The binder covered a largely helical surface of the bacterial MunI regulatory protein, together with loops near both ends of the chain. Small and nonpolar side chains lay there beside charged ones. The binder was a nanobody of 122 residues.

Target sequence: MPKASVKTIFGTALRSLREERGYSQEHLAERAGLHRNYVGGVERGERNIALENIVKLAQALSVRAKDLFDALP

Starting nanobody: EVQLVESGGGLVQAGGSLRLFCAASGFTGRISWTAWLRQAPGKRREWVAMITRGGDILYADSVKDRFTISRDNAKNTVSLQMNSLKPEDTAIYFCAANIVNPVNPRNTRVHWGQGTQVTVSS

Computed backbone of the complex, before any changes:
Amino acid sequence: MPKASVKTIFGTALRSLREERGYSQEHLAERAGLHRNYVGGVERGERNIALENIVKLAQALSVRAKDLFDALP
Amino acid sequence: EVQLVESGGGLVQAGGSLRLFCAASGFTGRISWTAWLRQAPGKRREWVAMITRGGDILYADSVKDRFTISRDNAKNTVSLQMNSLKPEDTAIYFCAANIVNPVNPRNTRVHWGQGTQVTVSS
């Protein structure tokens, strides 16, 4: 089973929201002004996402930045 | 109005089992993910488990291999089977669900239940 961490919890919630929007990782990256590999790495919990990129992803997904943290303790 | 209601909590002996349920109602749209969190007295709330609509499942290390999260789409419920319970599992257990509004996706919000008490005695 996947190991839980702050990064994997965040990334799993992000992936779920992206999929609800019907976006591919590439499309989300384009909307956020990020590279597809960066988005993929964040979703897999492999990257420690920067604050500015959290804001960019929230804007691209049409949610508030705080909404991306709701799965975290 | 959206309501999440936890049930199945109670008092159990160490080594025992409980099954918690989180029932969601009062909304239109879909649940993107559901999570269980818990809070012991004097401790920070901690993450326990998550299941997504796409089938991803995560567990905290402290509950891995003892707890199983599952979803019943027909009943719109998520459950947490808790086996091999220990006194340190004593806490109020909360469910949280991220609900996506298909008419207005900007209204994607997380909702919380009121919690259910689990007490594990030695």

Residues are numbered sequentially along each chain, not by an antibody scheme. At the start, CDR1 and CDR2 lay mainly along the target helix that carries T8 to R21, CDR3 reached target E20, R21, S62 and D70, and framework W47 rested on target A4, I9 and P73. All structures and binding effects were predicted by computation, and none was measured. Each variant was made from the best design so far, called the parent, and compared with it.

## S32A+Y59I

In CDR1, S32 hydrogen-bonded to target S16 through both backbone and side chain and touched target E20. In CDR2, Y59 rested on target M1. With S32A+Y59I in place, predicted binding was stronger than for the starting design, and the variant became the parent.

A32 kept the backbone bond and packed against target S16, while I59 only grazed target A4. Binder T108 and R109 gained contacts with target V63 and R64, respectively. The serine hydroxyl seemed dispensable, although neither mutation could be credited alone.

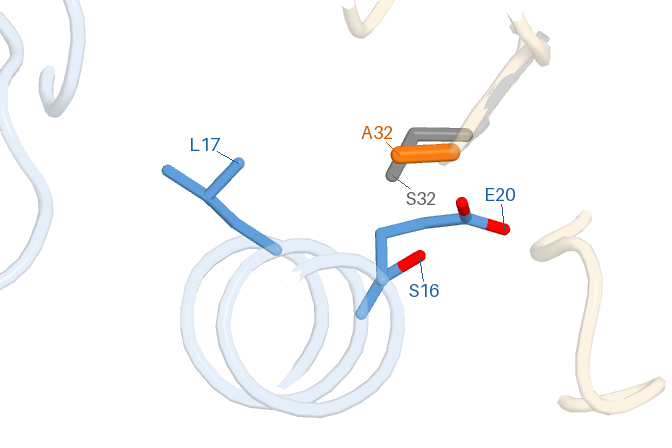
S32A beside target S16, L17 and E20, with the old side chain gray, the new one orange and target residues blue. Throughout, dashed lines are the polar contacts of just the one model drawn; some don't hold up in repeat predictions, and the text doesn't count them.

## R30N+R106L

R30 in CDR1 lightly touched target E20, and R106 in CDR3 brushed target S62. The R30N+R106L variant was predicted to bind more weakly than the parent and was set aside. No reliable bound structure emerged. Removing a positive charge near E20 may have mattered, but the two mutations could not be separated.

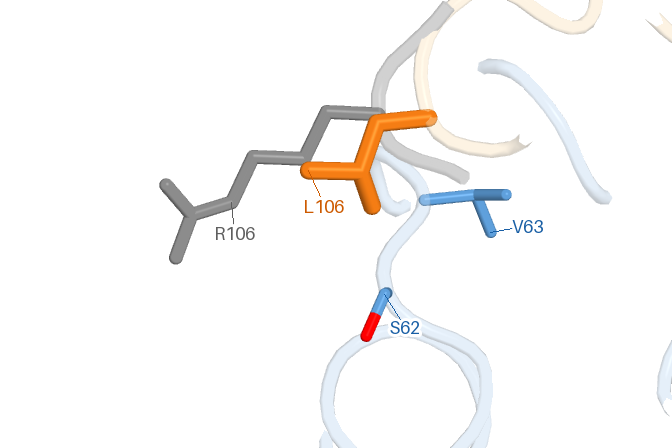
R106L near target S62 and V63.

## D56S

D56 in CDR2 made only marginal contact with target T12 and R15 in the parent. In silico, D56S lowered affinity, so the aspartate stayed. The serine found no lasting partner, and binder R109 lost its packing against target R64. The carboxylate probably offered a useful attraction to R15, with which it had formed a salt bridge in the starting design.

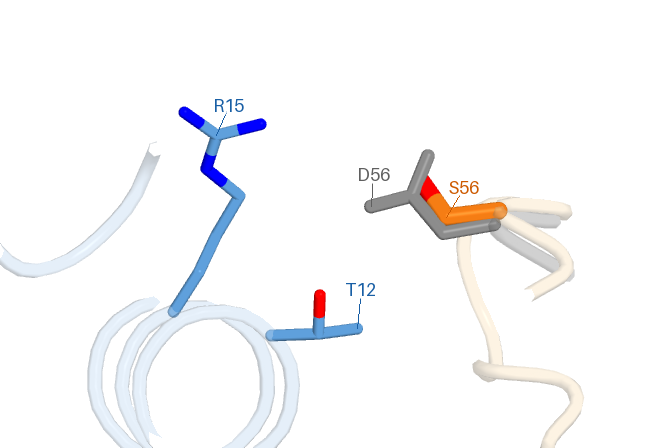
D56S near target T12 and R15.

## W33M

The indole of W33 in CDR1 lay against target A13, D70 and A71. With W33M in place, modelled binding was weaker than for the parent, and tryptophan was retained. Methionine reached only A13, while binder A32 shifted from target S16 to E20 and binder V110 gained a backbone hydrogen bond to target D67. A flexible chain probably filled this space less well than a rigid aromatic ring.

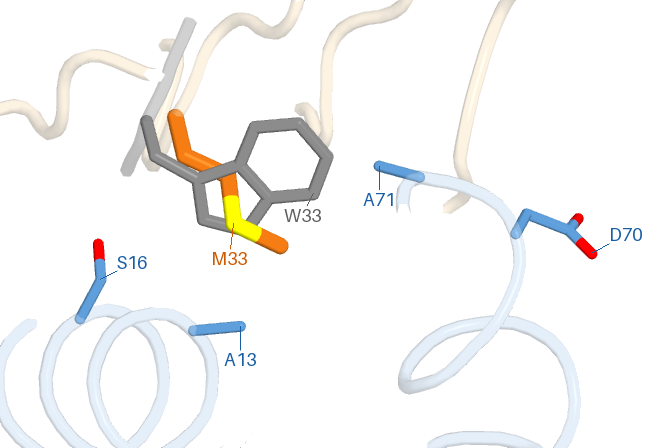
W33M among target A13, S16, D70 and A71.

## A32S+V110F

Binder A32 held target S16 by packing and a backbone hydrogen bond, and V110 in CDR3 rested on target D70. The predicted binding of A32S+V110F was far weaker than that of the parent, and neither mutation was kept. The variant could not be placed on the target with confidence, so no contacts were available to explain the loss.

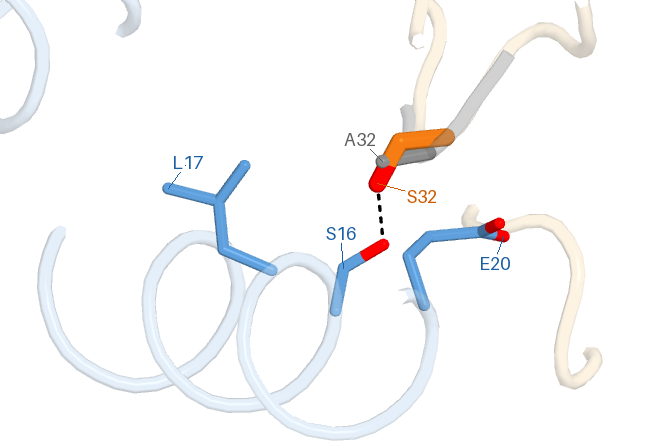
A32S beside target S16, L17 and E20.

## W33F+R53H

Binder W33 spanned target A13, D70 and A71, while R53 in CDR2 formed a salt bridge with target E20. In silico, W33F+R53H lowered affinity sharply, and the parent stood. The bound arrangement was uncertain. Histidine is shorter than arginine and mostly uncharged, so loss of the salt bridge was a plausible cause, though R53H was not tested alone.

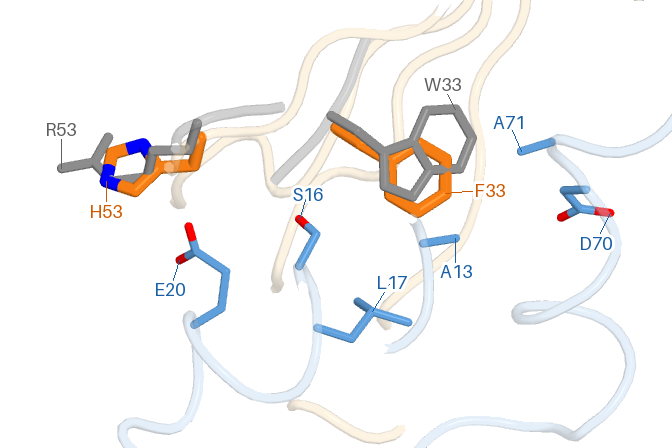
W33F+R53H with target A13, S16, L17, E20, D70 and A71.

## R106H

Binder R106 made only glancing contact with target S62. With R106H in place, computed binding was weaker than for the parent, so the arginine remained. Histidine actually packed more fully against S62, and the contacts therefore did not account for the result.

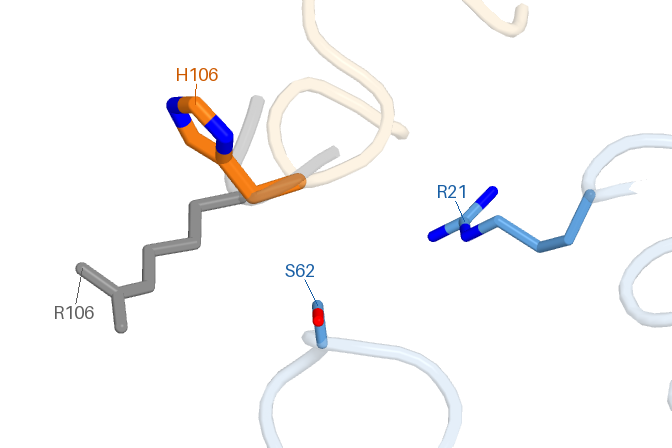
R106H near target R21 and S62.

## N98L

The polar N98 in CDR3 lay just within reach of target L17. The N98L variant was predicted to bind far more strongly than the parent and took its place.

L98 packed against L17. Elsewhere, binder W47 gained a hydrogen bond to the backbone of target A71, binder T108 packed against target R21, and the backbone of binder V110 bonded to target D67. Some contacts were lost, including a salt bridge from binder R109 to target D67. The likely reason for the gain was that leucine covered a nonpolar target side chain without the cost of stripping water from an amide.

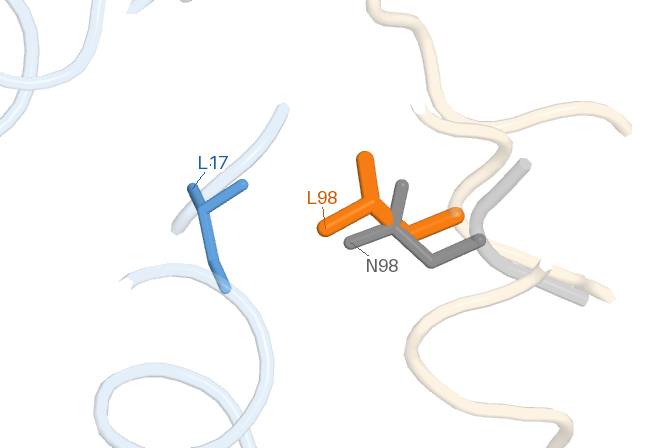
N98L beside target L17.

## W33M+T108Y

Binder W33 now touched target A13 and A71. T108 in CDR3 hydrogen-bonded to target R21 and packed against it and target V63. In silico, W33M+T108Y greatly lowered affinity, and both mutations were dropped.

M33 again reached only A13. Y108 added contact with target L17 but lost the hydrogen bond to R21, as did the backbone of binder P105. Leaving R21 without these partners may have compounded the cost already seen for methionine.

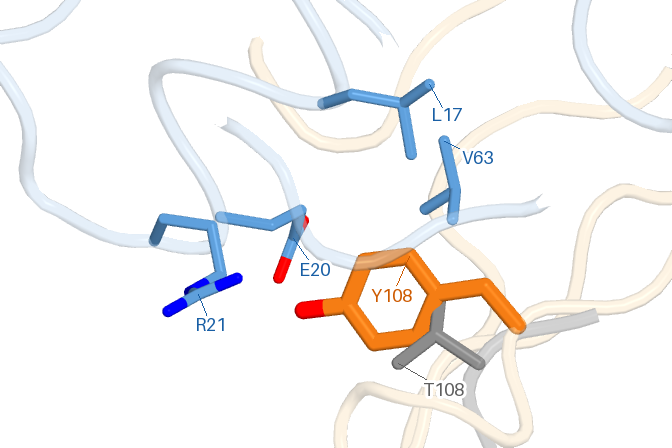
T108Y among target L17, E20, R21 and V63.

## R106P+V110F

Binder R106 skimmed target S62, while binder V110 packed against target D67 and D70 and bonded to D67 through its backbone. With R106P+V110F in place, predicted binding was far weaker than for the parent, which was retained.

P106 still skimmed S62, but F110 kept only the D70 contact. Proline may have constrained CDR3 unfavorably, or the phenyl ring may have been too bulky beside the two aspartates.

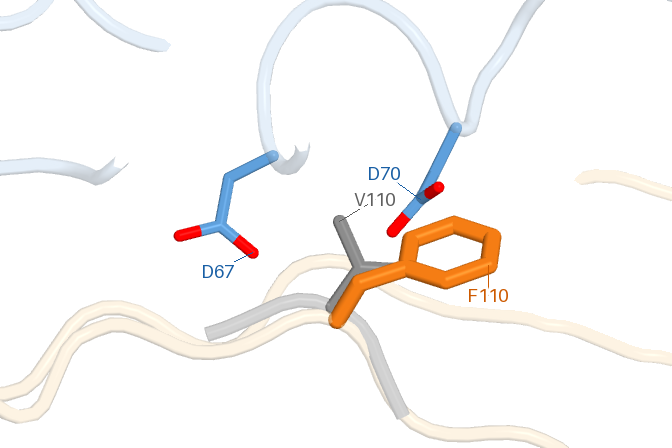
V110F beside target D67 and D70.

## A32S+V110F with L98 present

This pair was next made in the parent carrying L98, where binder A32 contacted target S16 and binder V110 contacted target D67 and D70. The variant's modelled binding was far weaker than that of the parent, and it was discarded.

S32 added hydrogen bonds to target S16 and the backbone of target L17, and F110 kept the contacts of valine. However, binder W47 lost its bond to target A71, and binder T108 no longer packed against target R21. New hydrogen bonds must replace those made with water, so they may have offered too little to offset these losses.

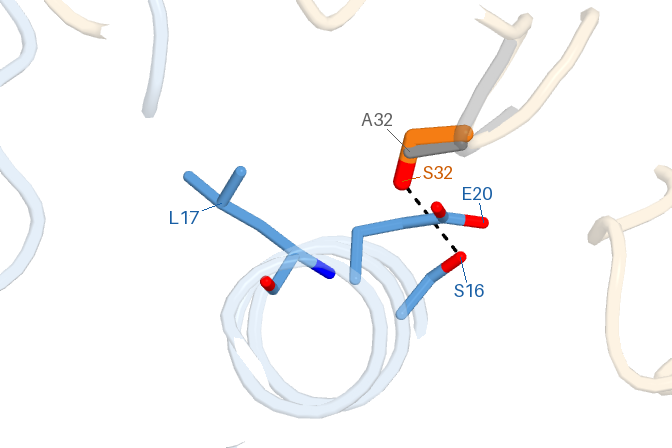
A32S with target S16, L17 and E20.

## R30Q+M50Y

Binder R30 lay against target E20, and M50 in CDR2 against target I9. In silico, R30Q+M50Y reduced affinity greatly, and the parent was unchanged. No dependable model of the complex was obtained. Tyrosine may have crowded the target helix, and glutamine removed a charge near E20, but the share of each was unknown.

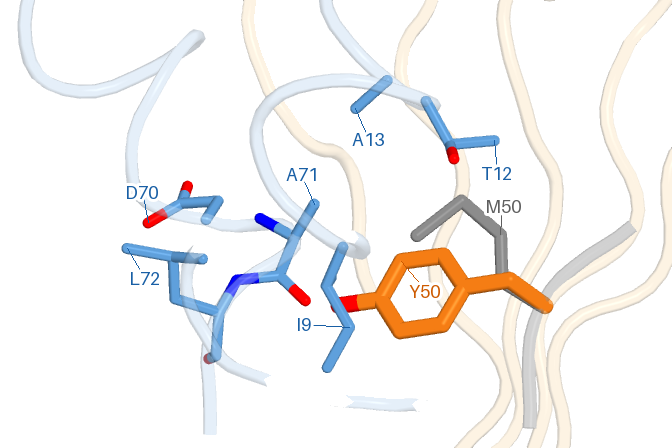
M50Y, with the variant laid onto the parent's pose, among target I9, T12, A13, D70, A71 and L72.

## W33F+P105N

Binder W33 packed against target A13 and A71, and P105 in CDR3 bonded to target R21 through its backbone. With W33F+P105N in place, predicted binding was stronger than for the parent, and both mutations were carried forward.

N105 hydrogen-bonded to R21 and packed against it and target S62. F33 touched only A13, but binder L37, W47 and M50 gained contacts with target A71, L72 and T12, respectively. Binder R109 was no longer close to the like-charged target R64, although binder A32 and V110 lost their backbone bonds to the target. The smaller ring may have let its neighbors settle closer while the amide suited R21, but neither mutation was isolated.

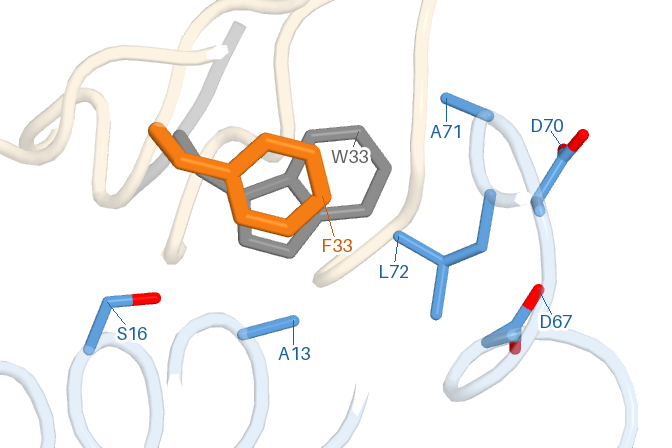
W33F among target A13, S16, D67, D70, A71 and L72.

## N105P+V110F

Binder N105 engaged target R21 and S62, and binder V110 touched target D70. The N105P+V110F variant was computed to bind far more weakly than the parent and was not kept.

P105 made only a backbone bond to R21. F110 spread across target D67, D70 and A71, while binder L37 lost contact with A71 and binder R109 again approached target R64. Every variant containing V110F fared much worse, which suggested that the ring was too large, although it always came with another mutation.

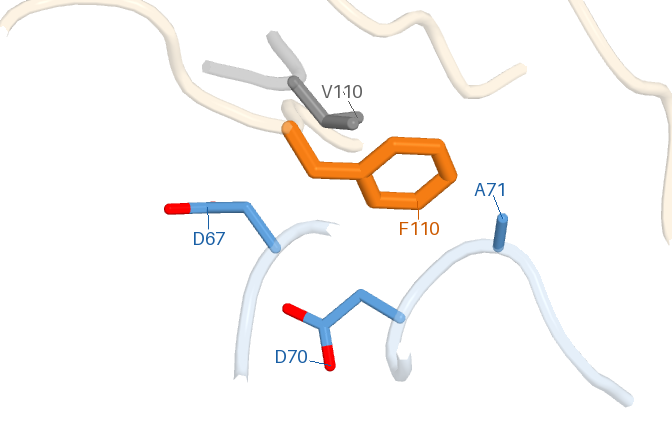
V110F with target D67, D70 and A71.

## I57T+R109K

I57 in CDR2 grazed target M1, and R109 in CDR3 grazed target D67. In silico, I57T+R109K lowered affinity, so the parent stood. T57 made faint contact with target P2, K109 stayed at the edge of D67, and binder A32 regained its backbone bond to target S16. These small changes left the loss unexplained.

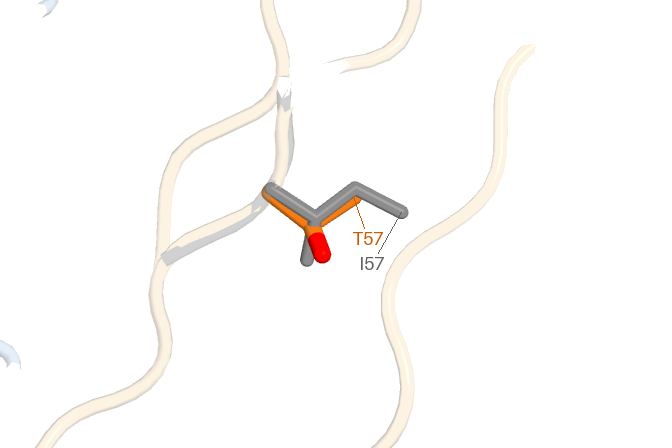
I57T, with no target residue close enough to be drawn.

## N105Y

Binder N105 hydrogen-bonded to target R21 and lay against both it and target S62. With N105Y in place, expected binding was far weaker than for the parent, and asparagine was retained.

Tyrosine still touched R21 but lost the hydrogen bond and the S62 contact. Binder L37 and W47 also lost their contacts with target A71 and L72, respectively. The position appeared to favor a compact residue able to bond to R21.

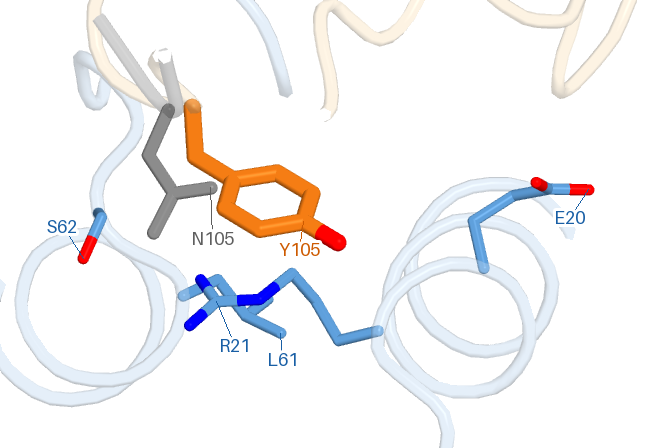
N105Y near target E20, R21, L61 and S62.

## F33M

Binder F33 rested on target A13. The predicted binding of the F33M variant was far weaker than that of the parent, so phenylalanine stayed.

Methionine also touched A13, but binder R30, A32 and L37 lost packing against target E20, S16 and A71, respectively. Since methionine had now fallen short of both tryptophan and phenylalanine, an aromatic ring probably helped to support the surrounding interface.

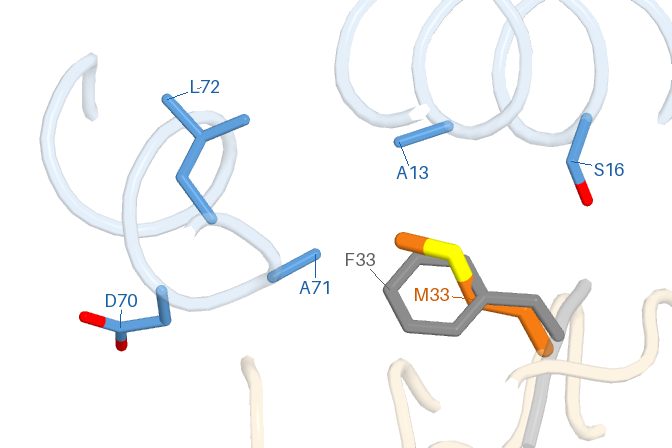
F33M among target A13, S16, D70, A71 and L72.

## A32R

Binder A32 sat against target S16 and E20. In silico, A32R lowered affinity severely, and alanine was kept. The variant had no well-defined position on the target. Although arginine could in principle pair with E20, there was probably too little room for it so close to the helix.

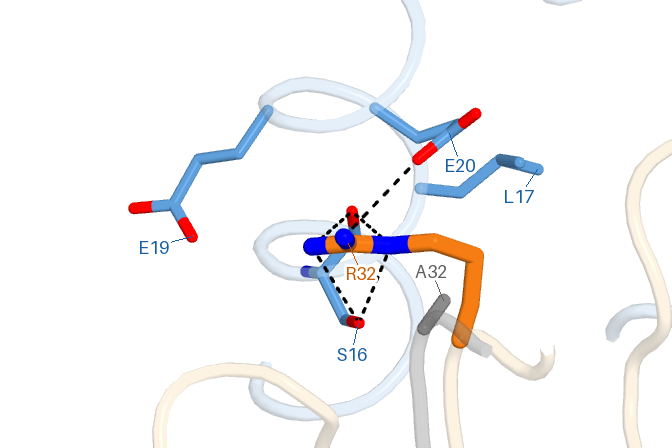
A32R beside target S16, L17, E19 and E20.

## What the target favors

The best design carried S32A+W33F+Y59I+N98L+P105N. It was predicted to bind far more strongly than the starting nanobody, and its interface was modelled with confidence.

Final nanobody: EVQLVESGGGLVQAGGSLRLFCAASGFTGRIAFTAWLRQAPGKRREWVAMITRGGDILIADSVKDRFTISRDNAKNTVSLQMNSLKPEDTAIYFCAALIVNPVNNRNTRVHWGQGTQVTVSS

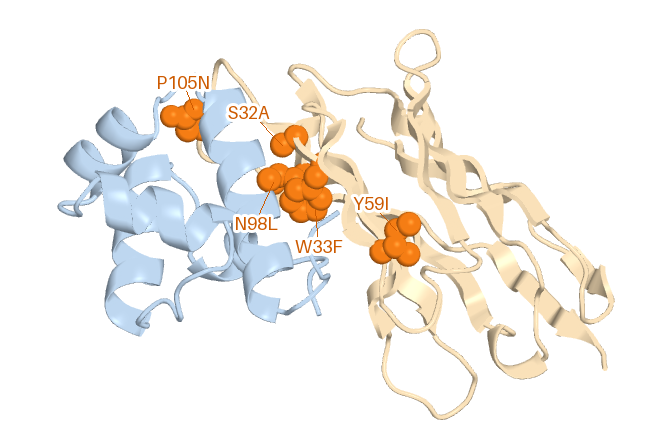
The whole final complex, with the target pale blue, the binder pale orange and the side chains that differ from the start as orange spheres.

The predictions favored nonpolar cover for the target helix. The clearest case was leucine at binder position 98, against target L17. Position 33 favored an aromatic ring over target A13, and position 32 a small side chain beside target S16. Binder W47, M50 and L58 extended this cover across target A4, I9 and T12, while framework L37 and W112 met target A71.

The target's charged residues were best served by polar partners. Binder R30 and R53 formed salt bridges with target E20, the compact binder residues N105 and T108 hydrogen-bonded to target R21, and binder W112 bonded to target D70. The predictions also favored keeping binder D56 and R106, despite their light contacts.

They disfavored methionine at binder position 33, arginine at 32 and tyrosine at 105. On the less direct evidence of paired mutations, they also argued against large rings at 50, 108 and 110, and against removing the arginines that faced target E20.